User: The target is a bacterial DUF4258 domain-containing protein.

Target sequence: MQKPVKPAAAAVRPAKTDKPPQPWKPADATDRIRKMARGDFDLLSGLHWEEQLEARNLIVGDLLYLLKNGFVYEPGVKSTRPHLYKYEMEYTTPNSHGRTVRVVLIPCASANTIKIVTIMWRDEAVISGSRR

Starting antibody Fv, numbered sequentially along its heavy (H:) and light (L:) chains: VH: EVQLQESGPSLVKPSQTLSLTCSVTGDSVTDGYWSWIRKFPGNKLEYMGYISYDGSTYYHPSLKSRISITRDTSKNQHYLQLSSVTTEDTATYYCANRPAGYWGEGTLVTVSA VL: DIVLTQSPATLSVTPGDSVSLSCRASQSIYFWVHWYQQKSHESPRLLIKYLIQSLSGIPSRFSGSGSGTDFTLSINSVETEDFGMYFCQQTSSLPFTFGGGTKLEIK

Model: All structures and outcomes here are computed predictions, not measurements, and real binding may differ.

User: Is the variant with H:A100S and L:T91R predicted to bind the target more strongly?

Model: Yes, it appears stronger in the prediction and becomes the parent sequence. Neither original residue has a steady target contact, nor does H:Ser100, while L:Arg91 just reaches the target's Asp42. The pose shifts: L:Tyr50 gains a hydrogen bond to Asp42, H:Tyr53 packs against target Ser110, and H:Arg98 loses its contacts with target Asp40. Extra positive charge near Asp42 may help, but neither mutation is tested alone.

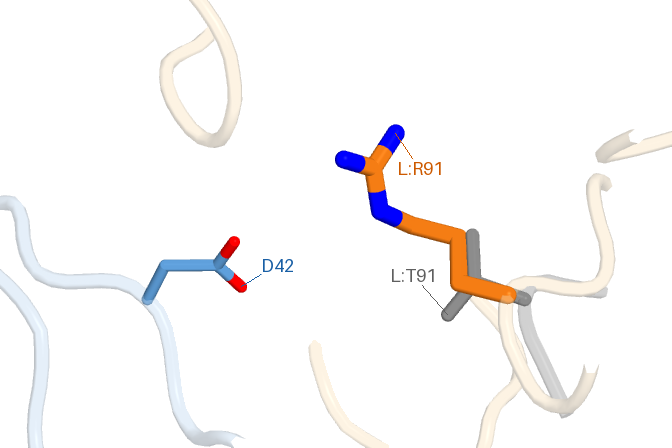
L:T91R near target Asp42, with the old side chain gray, the new one orange and target residues blue. Only one of the repeated predictions is pictured each time, with dashes for its possible hydrogen bonds; the description keeps to bonds found in a majority of the models.

User: Does H:Y53V reduce affinity for the target?

Model: Yes, predicted affinity drops sharply. In the parent, H:Tyr53 of CDR-H2 rests against target Ser110 and Ala111; with valine, no reliable binding arrangement emerges. The short, branched side chain probably cannot cover this loop as the ring does.

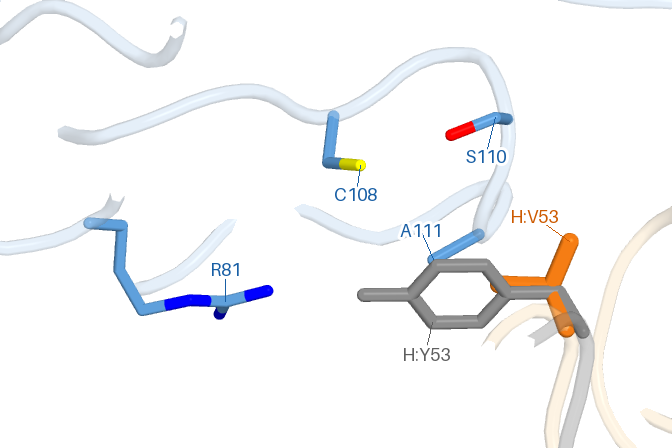
H:Y53V overlaid on the parent pose, with target Arg81, Cys108, Ser110 and Ala111.

User: Does combining H:Y53R and L:Y50F favour or disfavour binding?

Model: It strongly disfavours predicted binding, leaving the pose uncertain. Arginine replaces the ring against target Ser110 and Ala111 with a flexible, charged chain. In CDR-L2, phenylalanine lacks the hydroxyl of L:Tyr50, which hydrogen bonds to target Asp42 and the Leu43 backbone. Either change could be responsible.

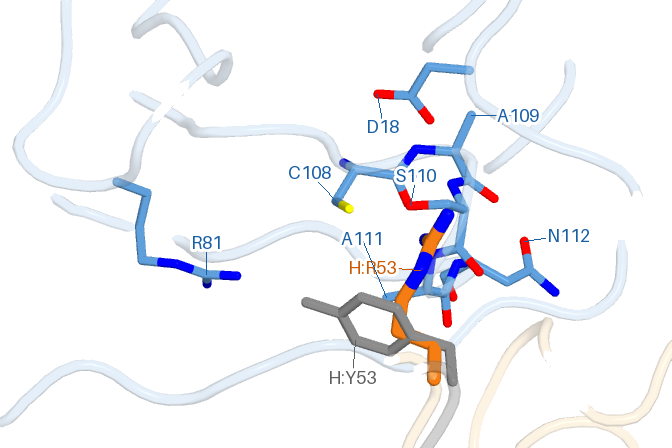
H:Y53R overlaid on the parent pose, with target Arg81 and Cys108 through Asn112.

User: What would you expect from H:D31S?

Model: Expect roughly unchanged binding, so the parent stays. This CDR-H1 position trades packing against target Lys16 for a hydrogen bond to the Ser110 backbone, and the L:Ser92 backbone gains one to target Ser45. Either small polar side chain seems acceptable.

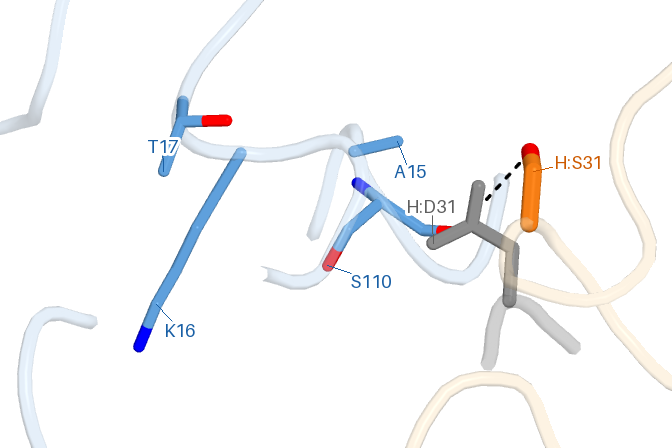
H:D31S with target Ala15, Lys16, Thr17 and Ser110.

User: What is the net effect of adding H:Y53A and L:I52F to the parent sequence?

Model: A large predicted loss, with no dependable pose. Alanine removes the ring beside target Ser110 and Ala111, while phenylalanine adds bulk where L:Ile52 of CDR-L2 meets target Val60 and Leu64. Their effects cannot be separated, though all three variants replacing H:Tyr53 fare badly, suggesting its ring matters.

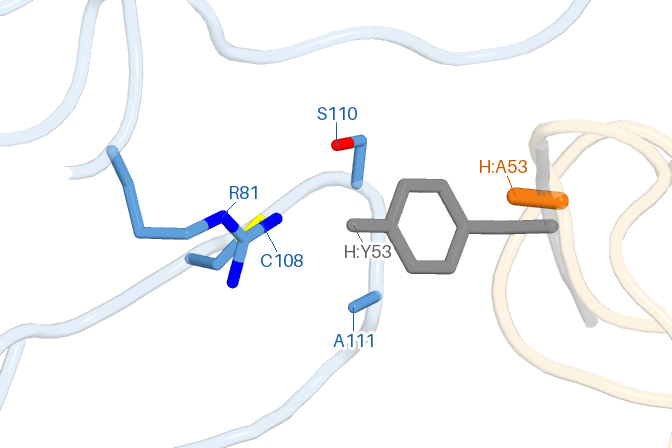
H:Y53A overlaid on the parent pose, with target Arg81, Cys108, Ser110 and Ala111.

User: Categorise L:Y30N: affinity-enhancing, affinity-reducing or affinity-neutral.

Model: Strongly affinity-reducing, as modelled. L:Tyr30 in CDR-L1 lies along the target helix bearing Glu50, Glu51 and Glu54, hydrogen bonding to Glu51. The variant cannot be placed with confidence. Asparagine can also form hydrogen bonds, but probably lacks the reach and broad surface needed here.

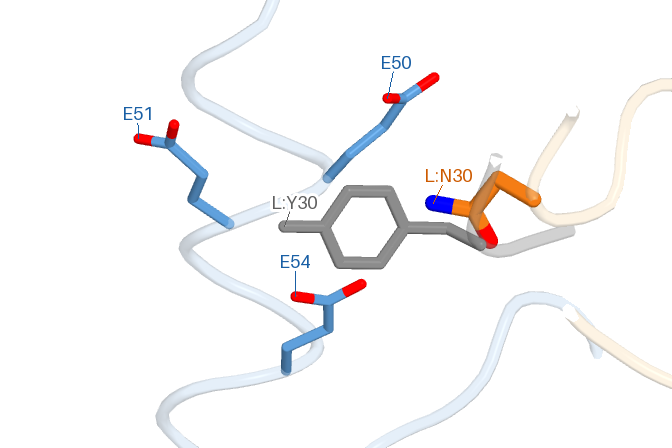
L:Y30N with target Glu50, Glu51 and Glu54.

User: Is the L:Q53Y variant predicted to bind more strongly?

Model: No, it appears comparable and is not kept. L:Gln53 in CDR-L2 only grazes the target, whereas tyrosine hydrogen bonds to the backbone of target Ala37 and Gly39 and packs against Leu64 and Lys68. The pose shifts, adding the L:Ser92 backbone bond to target Ser45 but breaking the salt bridge from L:Lys49 to target Asp40. Gains and losses may cancel.

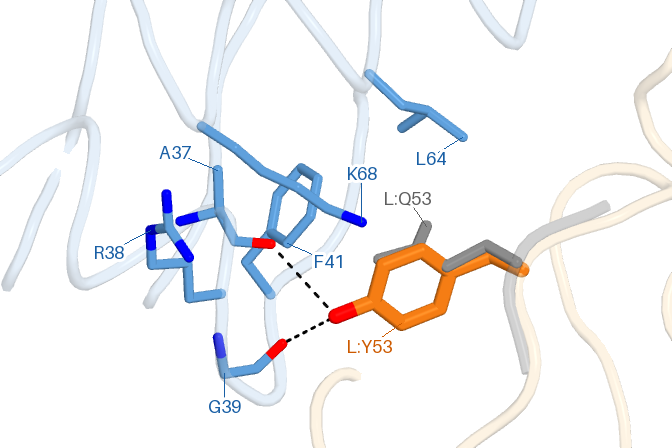
L:Q53Y with target Ala37, Gly39, Leu64 and Lys68.

User: Do H:Y33F and H:P99Y together reduce affinity?

Model: Yes, computed affinity decreases. In CDR-H1, either ring at H:33 only brushes target Ala111 and Thr113. In CDR-H3, H:Pro99 rests on target Asp42, while tyrosine also reaches Asp40, Phe41 and Asn112 in a shifted pose. These broader contacts do not explain the loss.

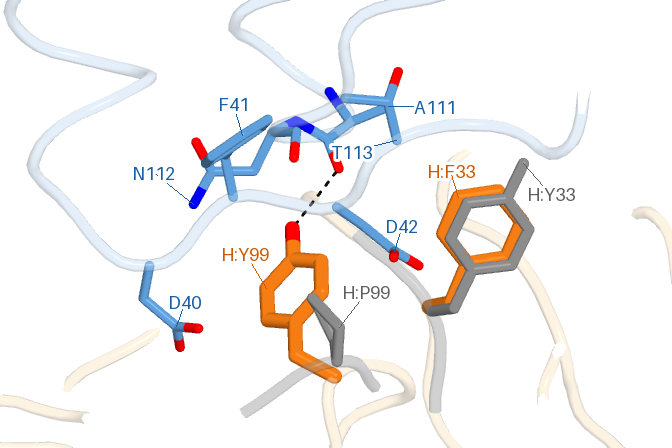
H:P99Y and H:Y33F, with the parent overlaid on the new pose, near target Asp40 through Asp42 and Ala111 through Thr113.

User: Comment on whether L:Y30N with L:F31Y favours or disfavours binding.

Model: The pair heavily disfavours modelled binding, and no trustworthy pose results. Besides removing the ring along the target's glutamates, it adds a hydroxyl to L:Phe31, which sits against target Trp49, Glu50 and Val60. L:Y30N already causes a large loss alone, so this says little about L:F31Y.

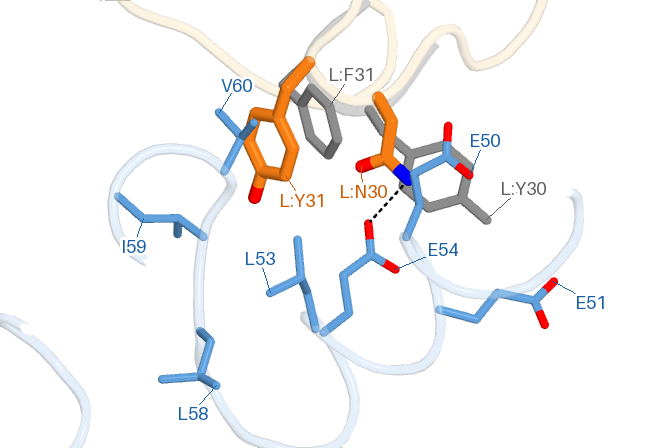
L:F31Y and L:Y30N with target Glu50, Glu51, Glu54 and Val60.

User: What would you expect if H:Y102W were applied?

Model: Expect about the same binding, and the parent is retained. Both rings at this CDR-H3 position merely skim target Asp40, although H:Ser100 now packs against that residue. The position seems too peripheral for a larger ring to matter.

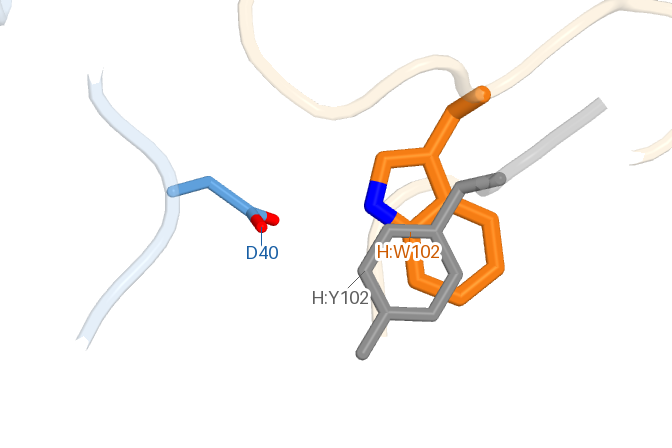
H:Y102W with target Asp40.

User: What is the net effect of H:D31S plus H:R98T?

Model: A large net loss in predicted binding, without a reliable pose. In the parent, H:Asp31 touches target Lys16, and H:Arg98 in CDR-H3 forms a salt bridge with target Asp42. Since H:D31S alone is neutral, the likelier cause is threonine, which has neither arginine's length nor its charge.

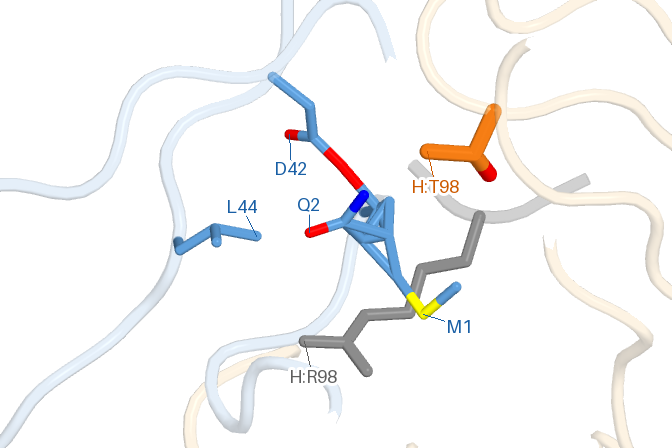
H:R98T with target Met1, Gln2, Asp42 and Leu44.

User: How would you categorise H:P99S with L:Q53E: enhancing, reducing or neutral?

Model: Affinity-enhancing in the prediction, so both join the parent sequence. Serine exchanges proline's packing against target Asp42 for a hydrogen bond to Asp40. L:Glu53 turns glutamine's glancing contacts into packing against target Leu64 and a salt bridge with Lys68. As the pose shifts, H:Tyr102 settles against Asp40 and the L:Ser92 backbone bonds to target Ser45, while L:Lys49 loses its Asp40 salt bridge. Both new residues find suitable polar partners, so either or both may contribute.

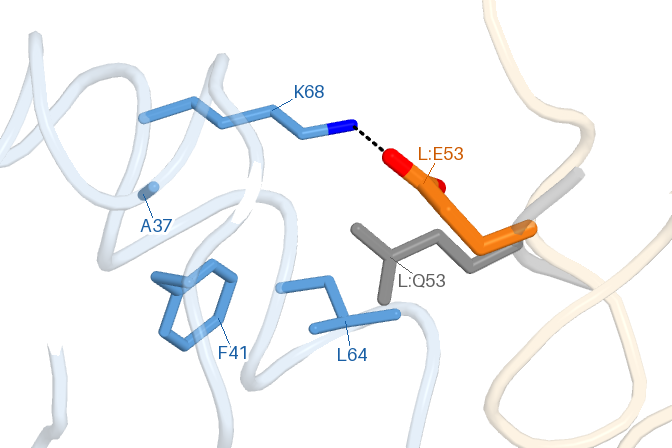
L:Q53E with target Ala37, Phe41, Leu64 and Lys68.

User: Is the variant carrying L:W32Y and L:Y50H predicted to bind more strongly?

Model: No, it is predicted to bind far more weakly, and its placement is uncertain. L:Trp32 in CDR-L1 covers target Leu43, Leu44, Ser45 and Trp49 and hydrogen bonds to Glu50. L:Tyr50 packs against target Leu43 and Leu64 and bonds to Asp42 and the Leu43 backbone. Smaller rings probably cannot preserve this network, though the blame cannot be divided.

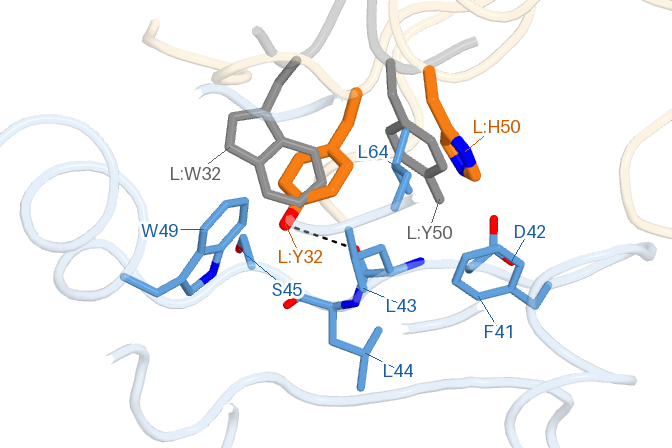
L:W32Y and L:Y50H with target Phe41 through Ser45, Trp49 and Leu64.

User: Does L:S92R reduce affinity?

Model: No, predicted affinity increases, and this variant becomes the parent. The CDR-L3 residue keeps its backbone hydrogen bond to target Ser45, while arginine adds a salt bridge with Glu50. The gain plausibly comes from reaching the acidic helix without sacrificing an existing contact.

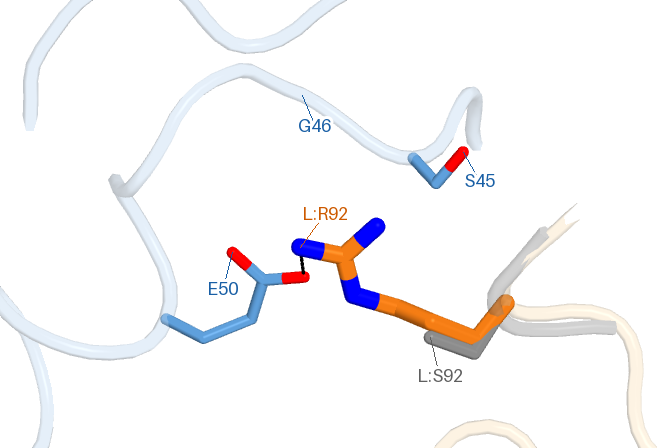
L:S92R with target Ser45, Gly46 and Glu50.

User: Do L:F31Y and L:L51M together favour or disfavour binding?

Model: They strongly disfavour computed binding. L:Tyr31 keeps phenylalanine's contact with target Val60 but loses Trp49 and Glu50. In CDR-L2, leucine's slight touch on Val60 disappears with methionine. L:Tyr30 also loses target Glu51 and L:Arg92 its Ser45 bond, although H:Thr30 and H:Tyr33 gain contacts with target Lys19 and Thr113, respectively. The added hydroxyl may fit poorly in a largely hydrophobic spot, but methionine could contribute too.

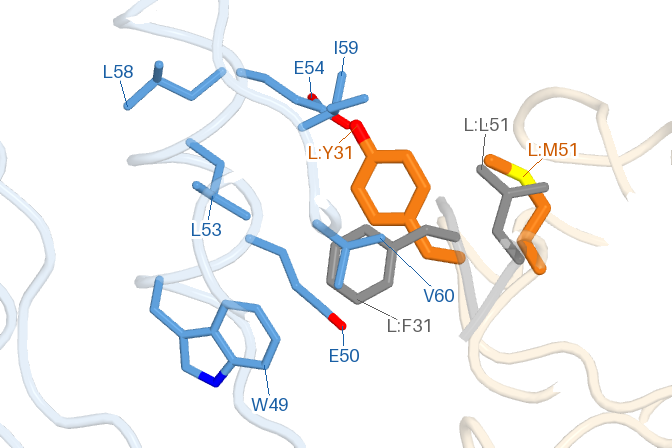
L:F31Y and L:L51M with target Trp49, Glu50, Leu53 and Val60.

User: What would you expect from H:R98I?

Model: Expect much weaker binding, most likely. Arginine's salt bridge with target Asp42 gives way to a faint isoleucine contact, and the pose shifts. A hydrogen bond gained between L:Tyr50 and Asp42 apparently cannot compensate. Together with the threonine variant, this suggests H:98 needs a long, positive side chain.

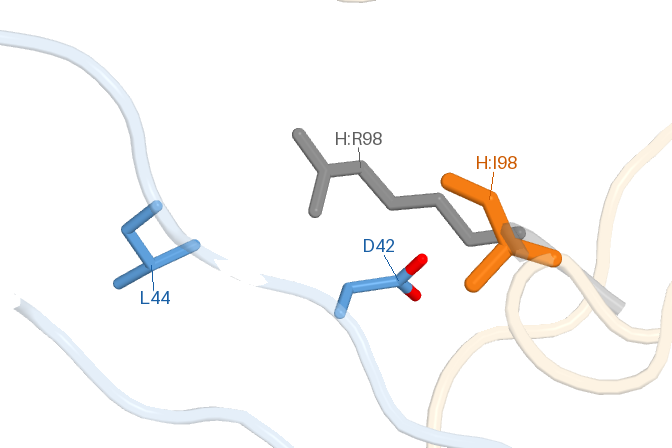
H:R98I with target Asp42 and Leu44.

User: Which design comes out best overall?

Model: The one carrying H:P99S, H:A100S, L:Q53E, L:T91R and L:S92R, which is predicted to bind far better than the start.

Its sequence: VH: EVQLQESGPSLVKPSQTLSLTCSVTGDSVTDGYWSWIRKFPGNKLEYMGYISYDGSTYYHPSLKSRISITRDTSKNQHYLQLSSVTTEDTATYYCANRSSGYWGEGTLVTVSA VL: DIVLTQSPATLSVTPGDSVSLSCRASQSIYFWVHWYQQKSHESPRLLIKYLIESLSGIPSRFSGSGSGTDFTLSINSVETEDFGMYFCQQRRSLPFTFGGGTKLEIK

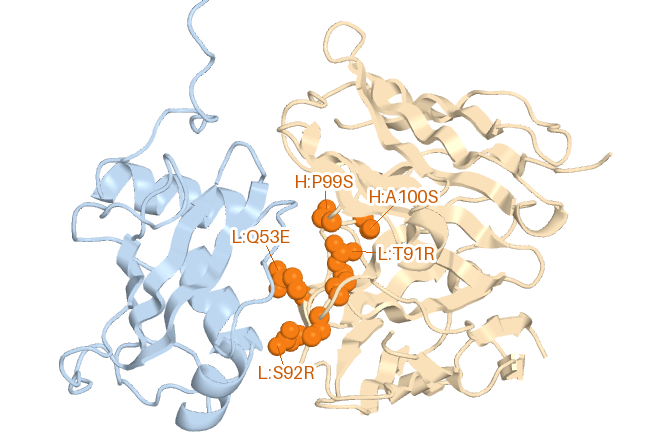
The whole final complex, with the target pale blue, the binder pale orange and side chains that differ from the start as orange spheres.

User: What does this target want from a binder?

Model: The predictions favour aromatic packing supported by complementary charges. L:Tyr30, L:Phe31 and L:Trp32 cover the target helix around Trp49 and Glu50, L:Tyr50 holds target Leu43, and H:Tyr53 covers target Ser110 and Ala111.

Around these rings, the favoured design pairs arginines at H:98 and L:91 with target Asp42, arginine at L:92 with target Glu50, and glutamate at L:53 with target Lys68. Small polar side chains, H:Asn97 and H:Ser99, hydrogen bond to target Asp40. Among these pairings, single mutations support only H:Arg98 and L:Arg92 directly.

H:31 and H:102 appear to tolerate conservative changes. The predictions argue against shrinking the central rings, removing the charge at H:98, or adding bulk merely to touch more of the target.